The starting design was a nanobody of 113 residues, lying across a patch of β-strands on its target, a putative AraC-type regulatory protein from Enterobacteriaceae. All structures and binding outcomes here were computed, and none was measured experimentally.

Target: MISDKSVEKLLGKLSREIAQRTPCTGDFPTAVEGLELFRRNEPASPVSCLVPPSIVLVADGAKIMWVGGEPYEYNAEKFLITSLDLPASSEVLQASATRPCVGVAYKLDQRVLDGINCTGKPAARQKTRRGNGCRDRYSY

Starting design: QVQLQESGGGLVQAGGSLRLSCAASGNTSGLDLMGWYRQAPGKEREFVAAIYGETRTYYADSVKGRFTISRDNAKNTVYLQMNSLKPEDTAVYYCASNNGRYWGQGTQVTVSS

Co-folded model of the target and the binder:
Amino acid sequence: MISDKSVEKLLGKLSREIAQRTPCTGDFPTAVEGLELFRRNEPASPVSCLVPPSIVLVADGAKIMWVGGEPYEYNAEKFLITSLDLPASSEVLQASATRPCVGVAYKLDQRVLDGINCTGKPAARQKTRRGNGCRDRYSY
Amino acid sequence: QVQLQESGGGLVQAGGSLRLSCAASGNTSGLDLMGWYRQAPGKEREFVAAIYGETRTYYADSVKGRFTISRDNAKNTVYLQMNSLKPEDTAVYYCASNNGRYWGQGTQVTVSS
């Protein structure tokens, strides 16, 4: 069995590793297909999206996913597994520049991404400034 | 395990006020987001209000400006102050926590015209 102190230590390491690889608020692809890192530097109001089927782990901070008008909190203790059934919006609850909300998302089905993005619009090529994943709109 | 118990429902005239309470007991650690939902006869349950921590609040558009959610963490209790009540606010009101894992049994609110 893994102790509570072991889990805390591992989550601390994970959040630091994510923060080092995420220079700004945004979503950042990794070398592992379907695996992205995300960072949010400040609390943010809900942004409409269609979340692809994913497993989402928040390593530090807290967020709400609004699905069908109902809120679902996710953080280091409560990960999120999503489906395609309902439009959603994502809100950042607990984040700051010195302690950002950071996490990992693993996408389960790439076909959904081709149809709709987090703005609720049919998918168009997303634009990333400087190719490092920093952007004004986010998926998770 | 968490138990949620609502109280404060009843009959009130249109324009009146009621205050609902939701007392939480059991293992209440991790109940950061708590909320109120309502269900009128023949309708689907709908979101009314939620509170994260002590001060971050959310409201359905239909109740903004009339309802206020608040929380007393020392008592593990969440409140819904309902002002300027309308007949369309008539419903069973439910308290919920932990992303809908725990629900109270509900309290009836009836607003007469």

Numbering runs sequentially along each chain, without an antibody scheme. In CDR1, Leu33 rested on the target's Ile64, Pro71 and Glu73, with Asp32 near that glutamate. In CDR2, Tyr52 and Arg56 met target Leu93, while Tyr58 covered target Ile64, Trp66 and Glu91. Asn99 of CDR3 lay against target Tyr72. The framework also took part: Phe47 touched target Trp66 and Pro71, and Tyr37 and Arg45 met target Glu70, the arginine through a salt bridge.

The first variant had glycine in place of Arg56, which had leaned on target Leu93 and hydrogen-bonded to its backbone. It was predicted to bind far less tightly than its parent, the best design so far, and could not be placed reliably. Losing the side chain presumably removed that attachment, and glycine may also have loosened CDR2.

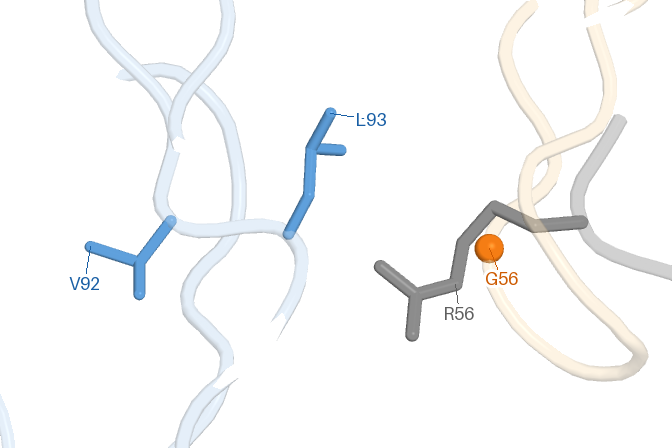
Glycine (orange) in place of Arg56 (gray), with target Val92 and Leu93 (blue). In every panel, a dashed line is a polar contact in that particular model; the text goes by what most predictions agree on, which may be fewer bonds.

Next came tyrosine in place of Leu33, the residue seated on target Ile64, Pro71 and Glu73. The modelled interface was much worse, with no dependable pose. A long, rigid ring with a polar tip may have fitted poorly on this largely nonpolar spot.

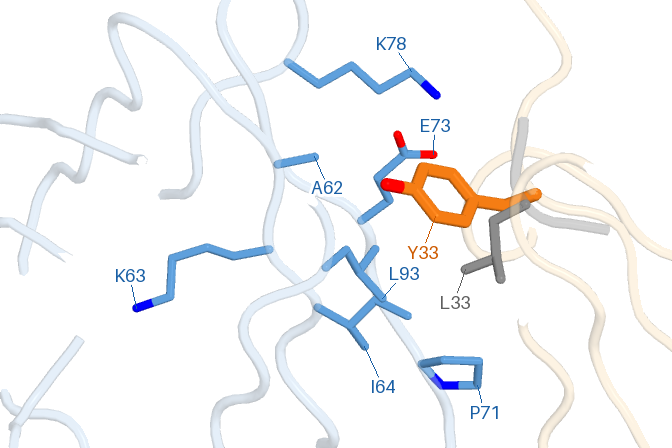
Tyrosine in place of Leu33, overlaid on the parent's pose near target Ile64, Pro71 and Glu73.

Serine in place of Asp32 changed a side chain that had sat close to the like charge of target Glu73. Versus the parent, this was predicted to be the stronger binder, and it was carried forward. Ser32 hydrogen-bonded to Glu73, as did the backbone of binder Leu33. A small neutral donor probably suited the carboxylate better, at least in this parent.

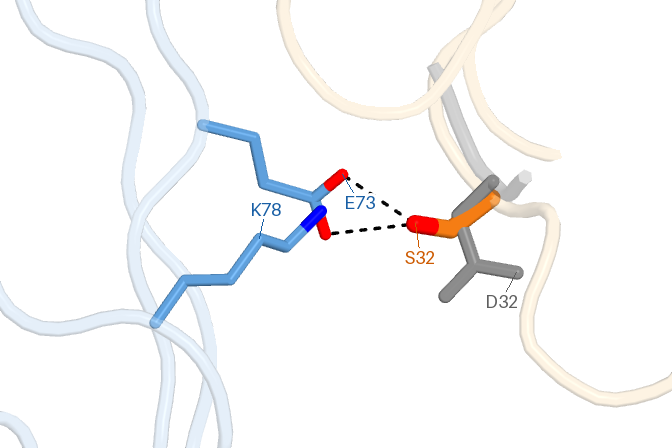
Serine in place of Asp32, with target Glu73 and Lys78.

On that new parent, tyrosine in place of Leu33 was paired with phenylalanine in place of Asn99. The leucine had covered target Ile64, Pro71 and Glu73, while the asparagine had touched target Tyr72 and bonded to the Glu73 backbone. Together they sharply worsened predicted binding and left the pose uncertain. Phenylalanine cannot make the amide's hydrogen bond, though the tyrosine alone might have explained the loss.

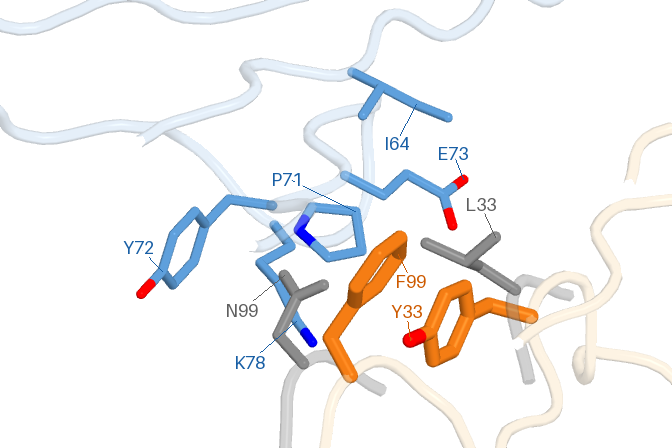
Tyrosine in place of Leu33 and phenylalanine in place of Asn99, with target Ile64, Pro71, Tyr72 and Glu73.

Tryptophan in place of Leu33 brought the largest side chain to the position over target Ile64 and Pro71. This variant was expected to bind far less tightly than the parent. No trustworthy contacts emerged, but the indole was plausibly too bulky.

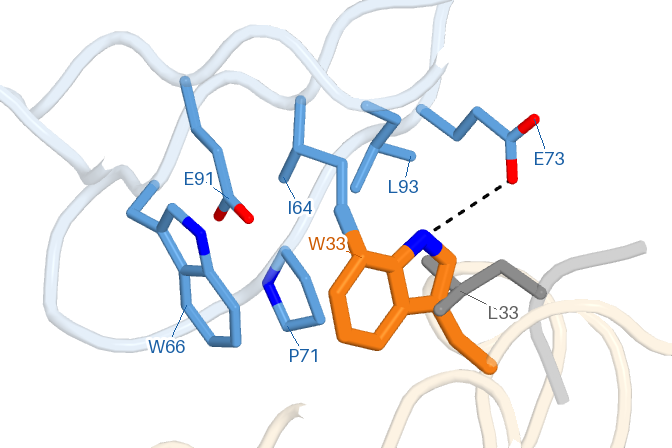
Tryptophan in place of Leu33, with target Ile64, Trp66, Pro71 and Glu73.

Isoleucine in place of Leu33 put an isomer at the same contact with target Ile64, Pro71 and Glu73. The computed interface was much worse, and its geometry unresolved. Since size and hydrophobicity hardly changed, shape probably mattered: isoleucine branches nearer the backbone, which here had been bonded to Glu73.

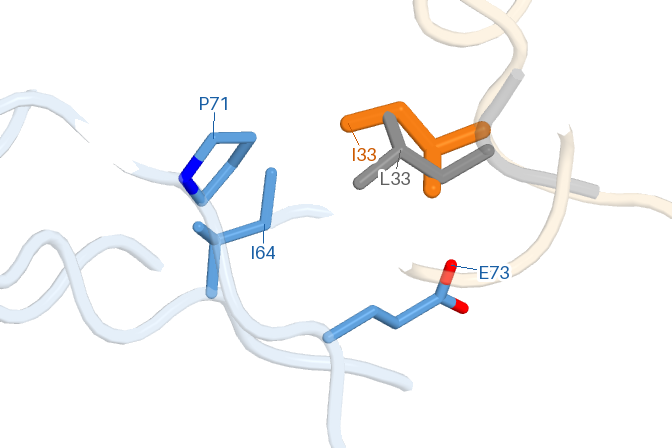
Isoleucine in place of Leu33, with target Ile64, Pro71 and Glu73.

Arginine in place of Asn99 replaced the short amide that had met target Tyr72 and the Glu73 backbone. Against the parent, it was predicted to be much the weaker binder, with no reliable placement. Arginine also donates hydrogen bonds, but may have been too long for a backbone so close by.

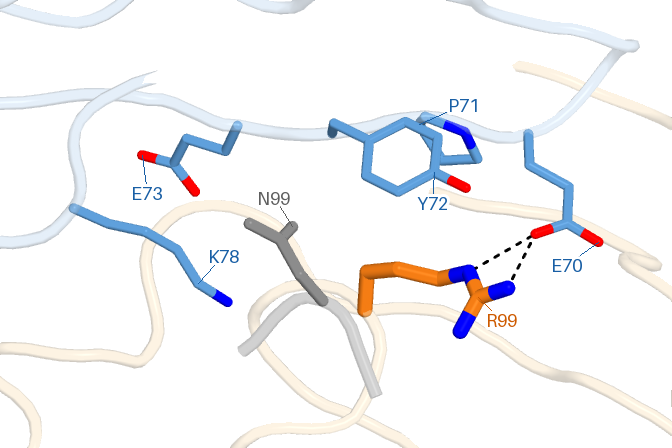
Arginine in place of Asn99, with target Glu70, Tyr72, Glu73 and Lys78.

In CDR2, arginine in place of Tyr52 came with phenylalanine in place of Arg56. Both old residues had touched target Leu93, and the tyrosine had also met target Glu73 and bonded to Gln94. The pair greatly worsened modelled binding, and no convincing complex resulted. Exchanging the positions of ring and charge may have disrupted the cover over Leu93, though neither mutation was tested alone.

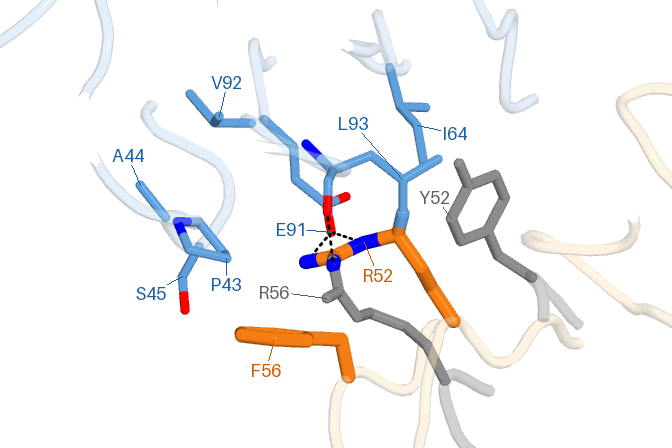
Arginine in place of Tyr52 and phenylalanine in place of Arg56, with target Ile64, Glu91 and Leu93.

Histidine in place of Leu33 and tyrosine in place of Arg56 altered the contacts around target Ile64 and Leu93, respectively. The variant was predicted to bind far less tightly, and its orientation was unclear. Either a polar ring at the leucine's seat or loss of the arginine's hydrogen bond could have been responsible.

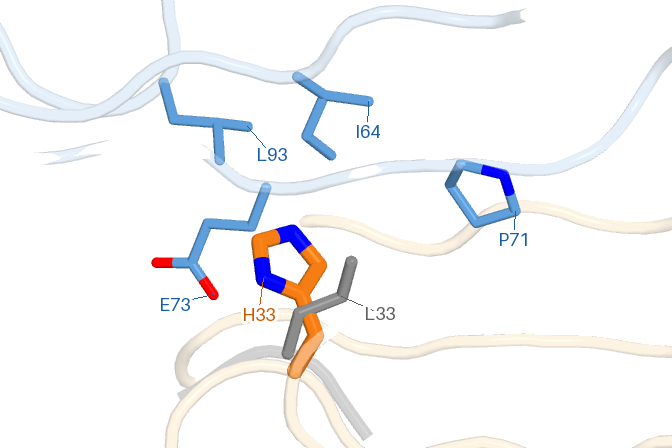
Histidine in place of Leu33, overlaid on the parent's pose near target Ile64, Pro71 and Glu73.

Aspartate in place of Ser32 was combined with proline in place of Asn98 in CDR3. The serine had bonded to target Glu73, whereas the asparagine had only grazed target Lys78. The modelled interface was much worse, without a credible pose. Proline may have distorted the loop, and the restored charge may have contributed, but their effects could not be separated.

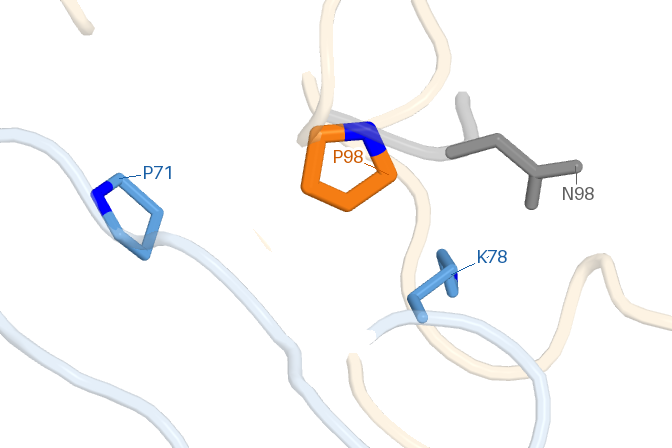
Proline in place of Asn98, overlaid on the parent's pose near target Pro71 and Lys78.

Lysine in place of Tyr58 replaced a ring that had lain on target Ile64, Trp66 and Glu91 and hydrogen-bonded to the glutamate. Versus the parent, this was expected to be a far weaker binder, and its contacts could not be established. Any attraction to Glu91 apparently did not make up for the broad aromatic surface.

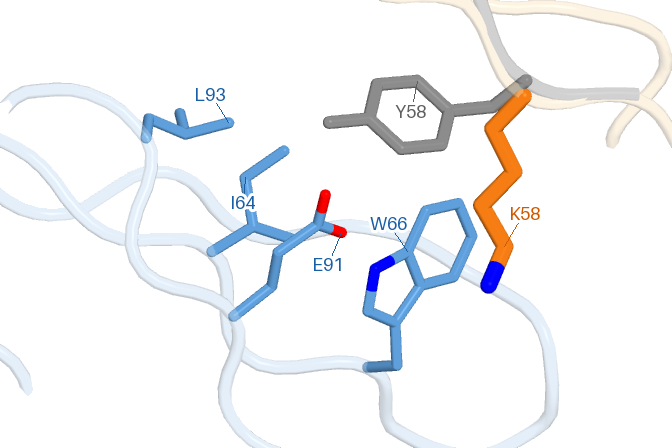
Lysine in place of Tyr58, overlaid on the parent's pose near target Ile64, Trp66 and Glu91.

Arginine in place of Gly100 added a side chain at a CDR3 position with no consistent target contact. It improved predicted binding, and the variant became the parent. Arg100 lay along target Glu70, Pro71 and Tyr72, forming a salt bridge to Glu70 and a hydrogen bond to the Pro71 backbone. Its reach and charge probably suited this acidic strand, and no existing side chain had to be sacrificed.

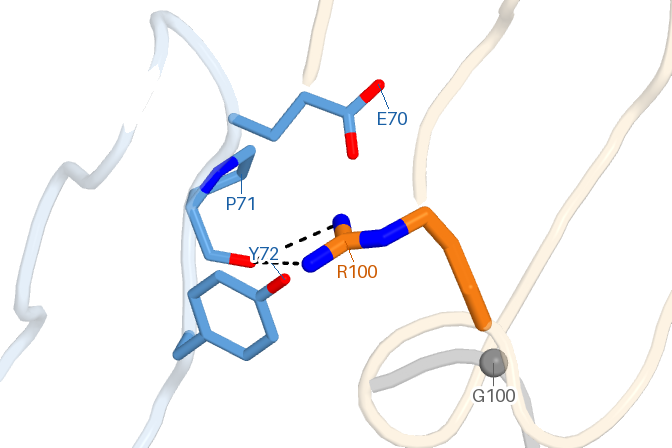
Arginine in place of Gly100, with target Glu70, Pro71 and Tyr72.

Phenylalanine was then put in place of both Leu33 and Tyr58, which had shared target Ile64 and bonded to target Glu73 and Glu91, respectively. This variant was computed to bind far less tightly than the parent. Phe33 kept the leucine's packing partners but lost its backbone bond. Phe58 lost the Glu91 bond and traded Ile64 for target Leu93. The binder's Ser32 bond to Glu73 and its framework contacts with target Glu70 also disappeared, suggesting that the whole nanobody had shifted.

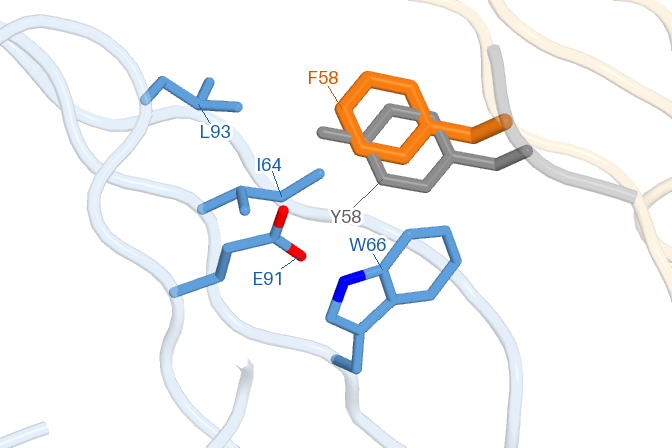
Phenylalanine in place of Tyr58, with target Ile64, Trp66, Glu91 and Leu93.

Glycine in place of Asn99 removed the side chain beside target Tyr72 and the Glu73 backbone. The predicted interface was much worse. Gly99 made a backbone hydrogen bond to target Lys78 instead, while binder Leu33 lost target Pro71 and its bond to Glu73, and binder Tyr37 left target Glu70. The asparagine therefore seemed to help hold neighbouring contacts in register.

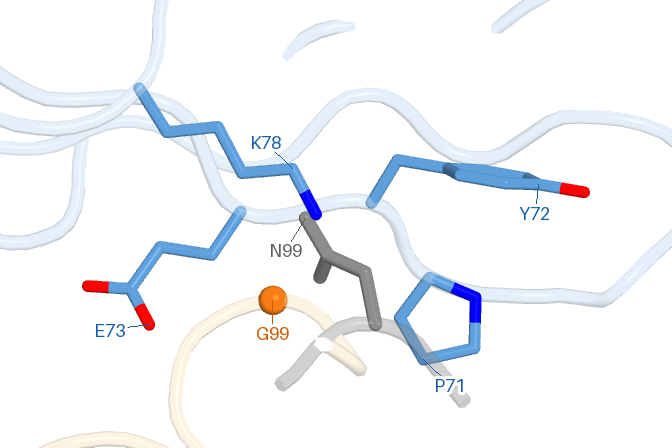
Glycine in place of Asn99, with target Tyr72, Glu73 and Lys78.

Phenylalanine in place of Leu33 was next paired with glutamine in place of Arg100. Both old residues had touched target Pro71, with the leucine also engaging target Glu73 and the arginine target Glu70. Against the parent, this was the weaker binder in the prediction. Gln100 kept only the bond to the Pro71 backbone. Phe33 sat on target Ile64 and Pro71 but lost Glu73, as did binder Ser32. New contacts from binder Asn98 to target Lys78 and from Asn99 to Glu73 apparently did not repay those losses and the missing salt bridge.

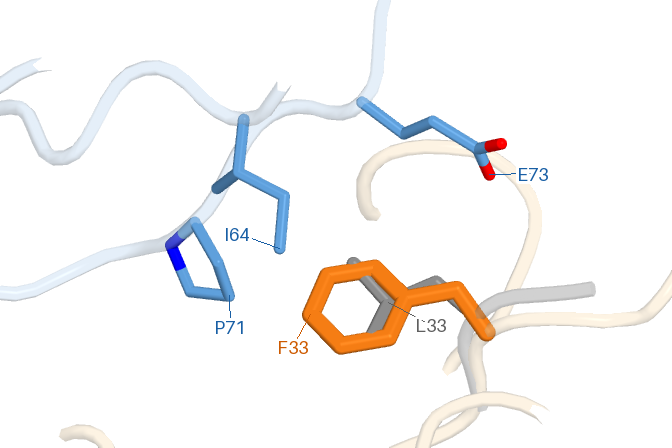
Phenylalanine in place of Leu33, with target Ile64, Pro71 and Glu73.

Tryptophan in place of Tyr52 came with lysine in place of Gly53. The tyrosine had contacted target Glu73, Leu93 and Gln94, while the glycine had no regular partner. The pair improved predicted binding, and both were kept. Trp52 hydrogen-bonded to Glu73 and rested on Leu93 and Gln94, and Lys53 took over the bond to Gln94. Elsewhere, binder Asn98 bonded to target Lys78, and Arg100 left target Tyr72. A broader ring and an extra donor plausibly covered this edge better, but neither could be credited alone.

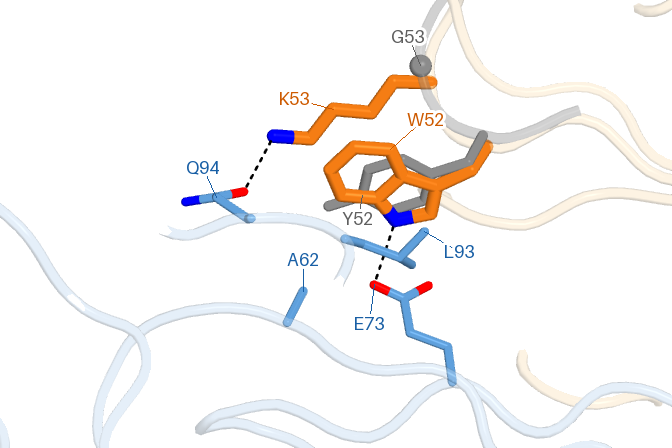
Tryptophan in place of Tyr52 and lysine in place of Gly53, with target Glu73, Leu93 and Gln94.

Arginine in place of Met34 changed a CDR1 residue that had made no lasting target contact. The variant was predicted to bind about as tightly as the parent and was not kept. Arg34 found no partner either, probably because this position usually points into the nanobody's own fold.

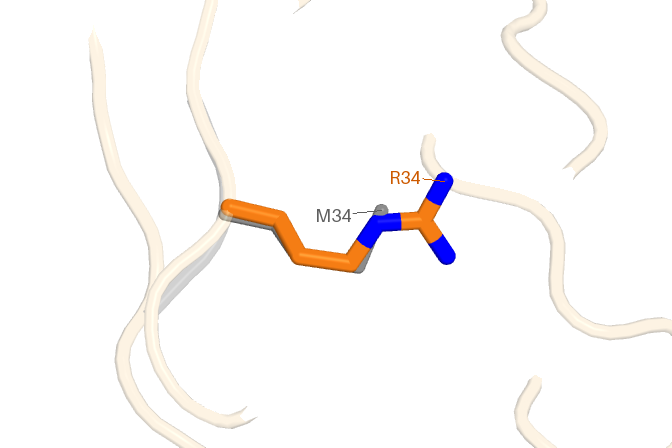
Arginine in place of Met34, with no target residue near enough to draw.

Aspartate in place of Ser32, now on its own, replaced a hydrogen-bond partner of target Glu73. The modelled interface bound about as well as before, and the parent kept its serine. The like charges were neighbours again, but the backbone of binder Gly30 bonded to target Lys78, and binder Asn99 touched Glu73. These contacts, or the more extensive interface, may have offset the repulsion, so serine's advantage seemed to depend on context.

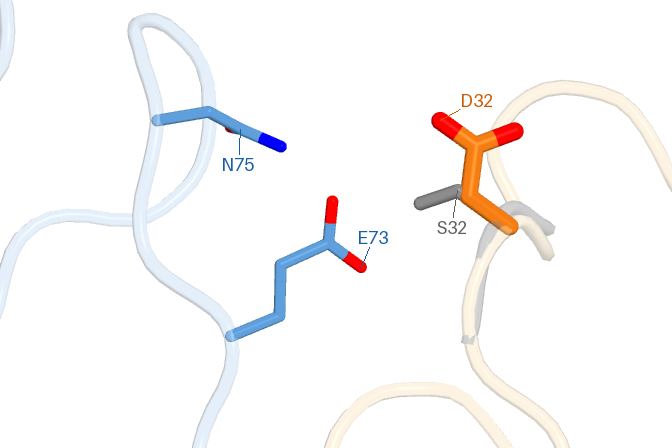
Aspartate in place of Ser32, with target Glu73 and Asn75.

The best design overall carried serine in place of Asp32, tryptophan in place of Tyr52, lysine in place of Gly53 and arginine in place of Gly100. It was predicted to bind far better than the start, with a confidently modelled interface.

Final design: QVQLQESGGGLVQAGGSLRLSCAASGNTSGLSLMGWYRQAPGKEREFVAAIWKETRTYYADSVKGRFTISRDNAKNTVYLQMNSLKPEDTAVYYCASNNRRYWGQGTQVTVSS

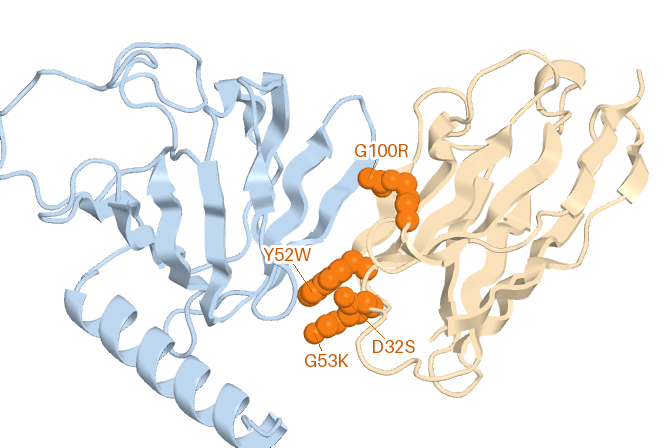
The final complex, with the target pale blue, the binder pale orange and the side chains that differ from the start as orange spheres.

Overall, the predictions favoured a close fit over the target's nonpolar Ile64, Trp66 and Pro71, supplied by the binder's Leu33, Tyr58 and the unmutated Phe47. Position 33 appeared to want leucine specifically, and position 58 a ring able to hydrogen-bond to target Glu91. They also favoured a short amide at binder position 99, against the target backbone, and arginine at 56, which in the final design lay on target Leu93 and formed a salt bridge with Glu91.

Around that centre, the predictions favoured hydrogen-bond donors and well-placed positive charge on the binder: arginine at 100 for target Glu70, tryptophan and lysine together at 52 and 53 for target Glu73, Leu93 and Gln94, and, less strictly, serine at 32. They argued against rings or β-branching at 33, glycine at 56 or 99, and trading Tyr58 or Asn99 for a long basic side chain, despite the glutamates nearby.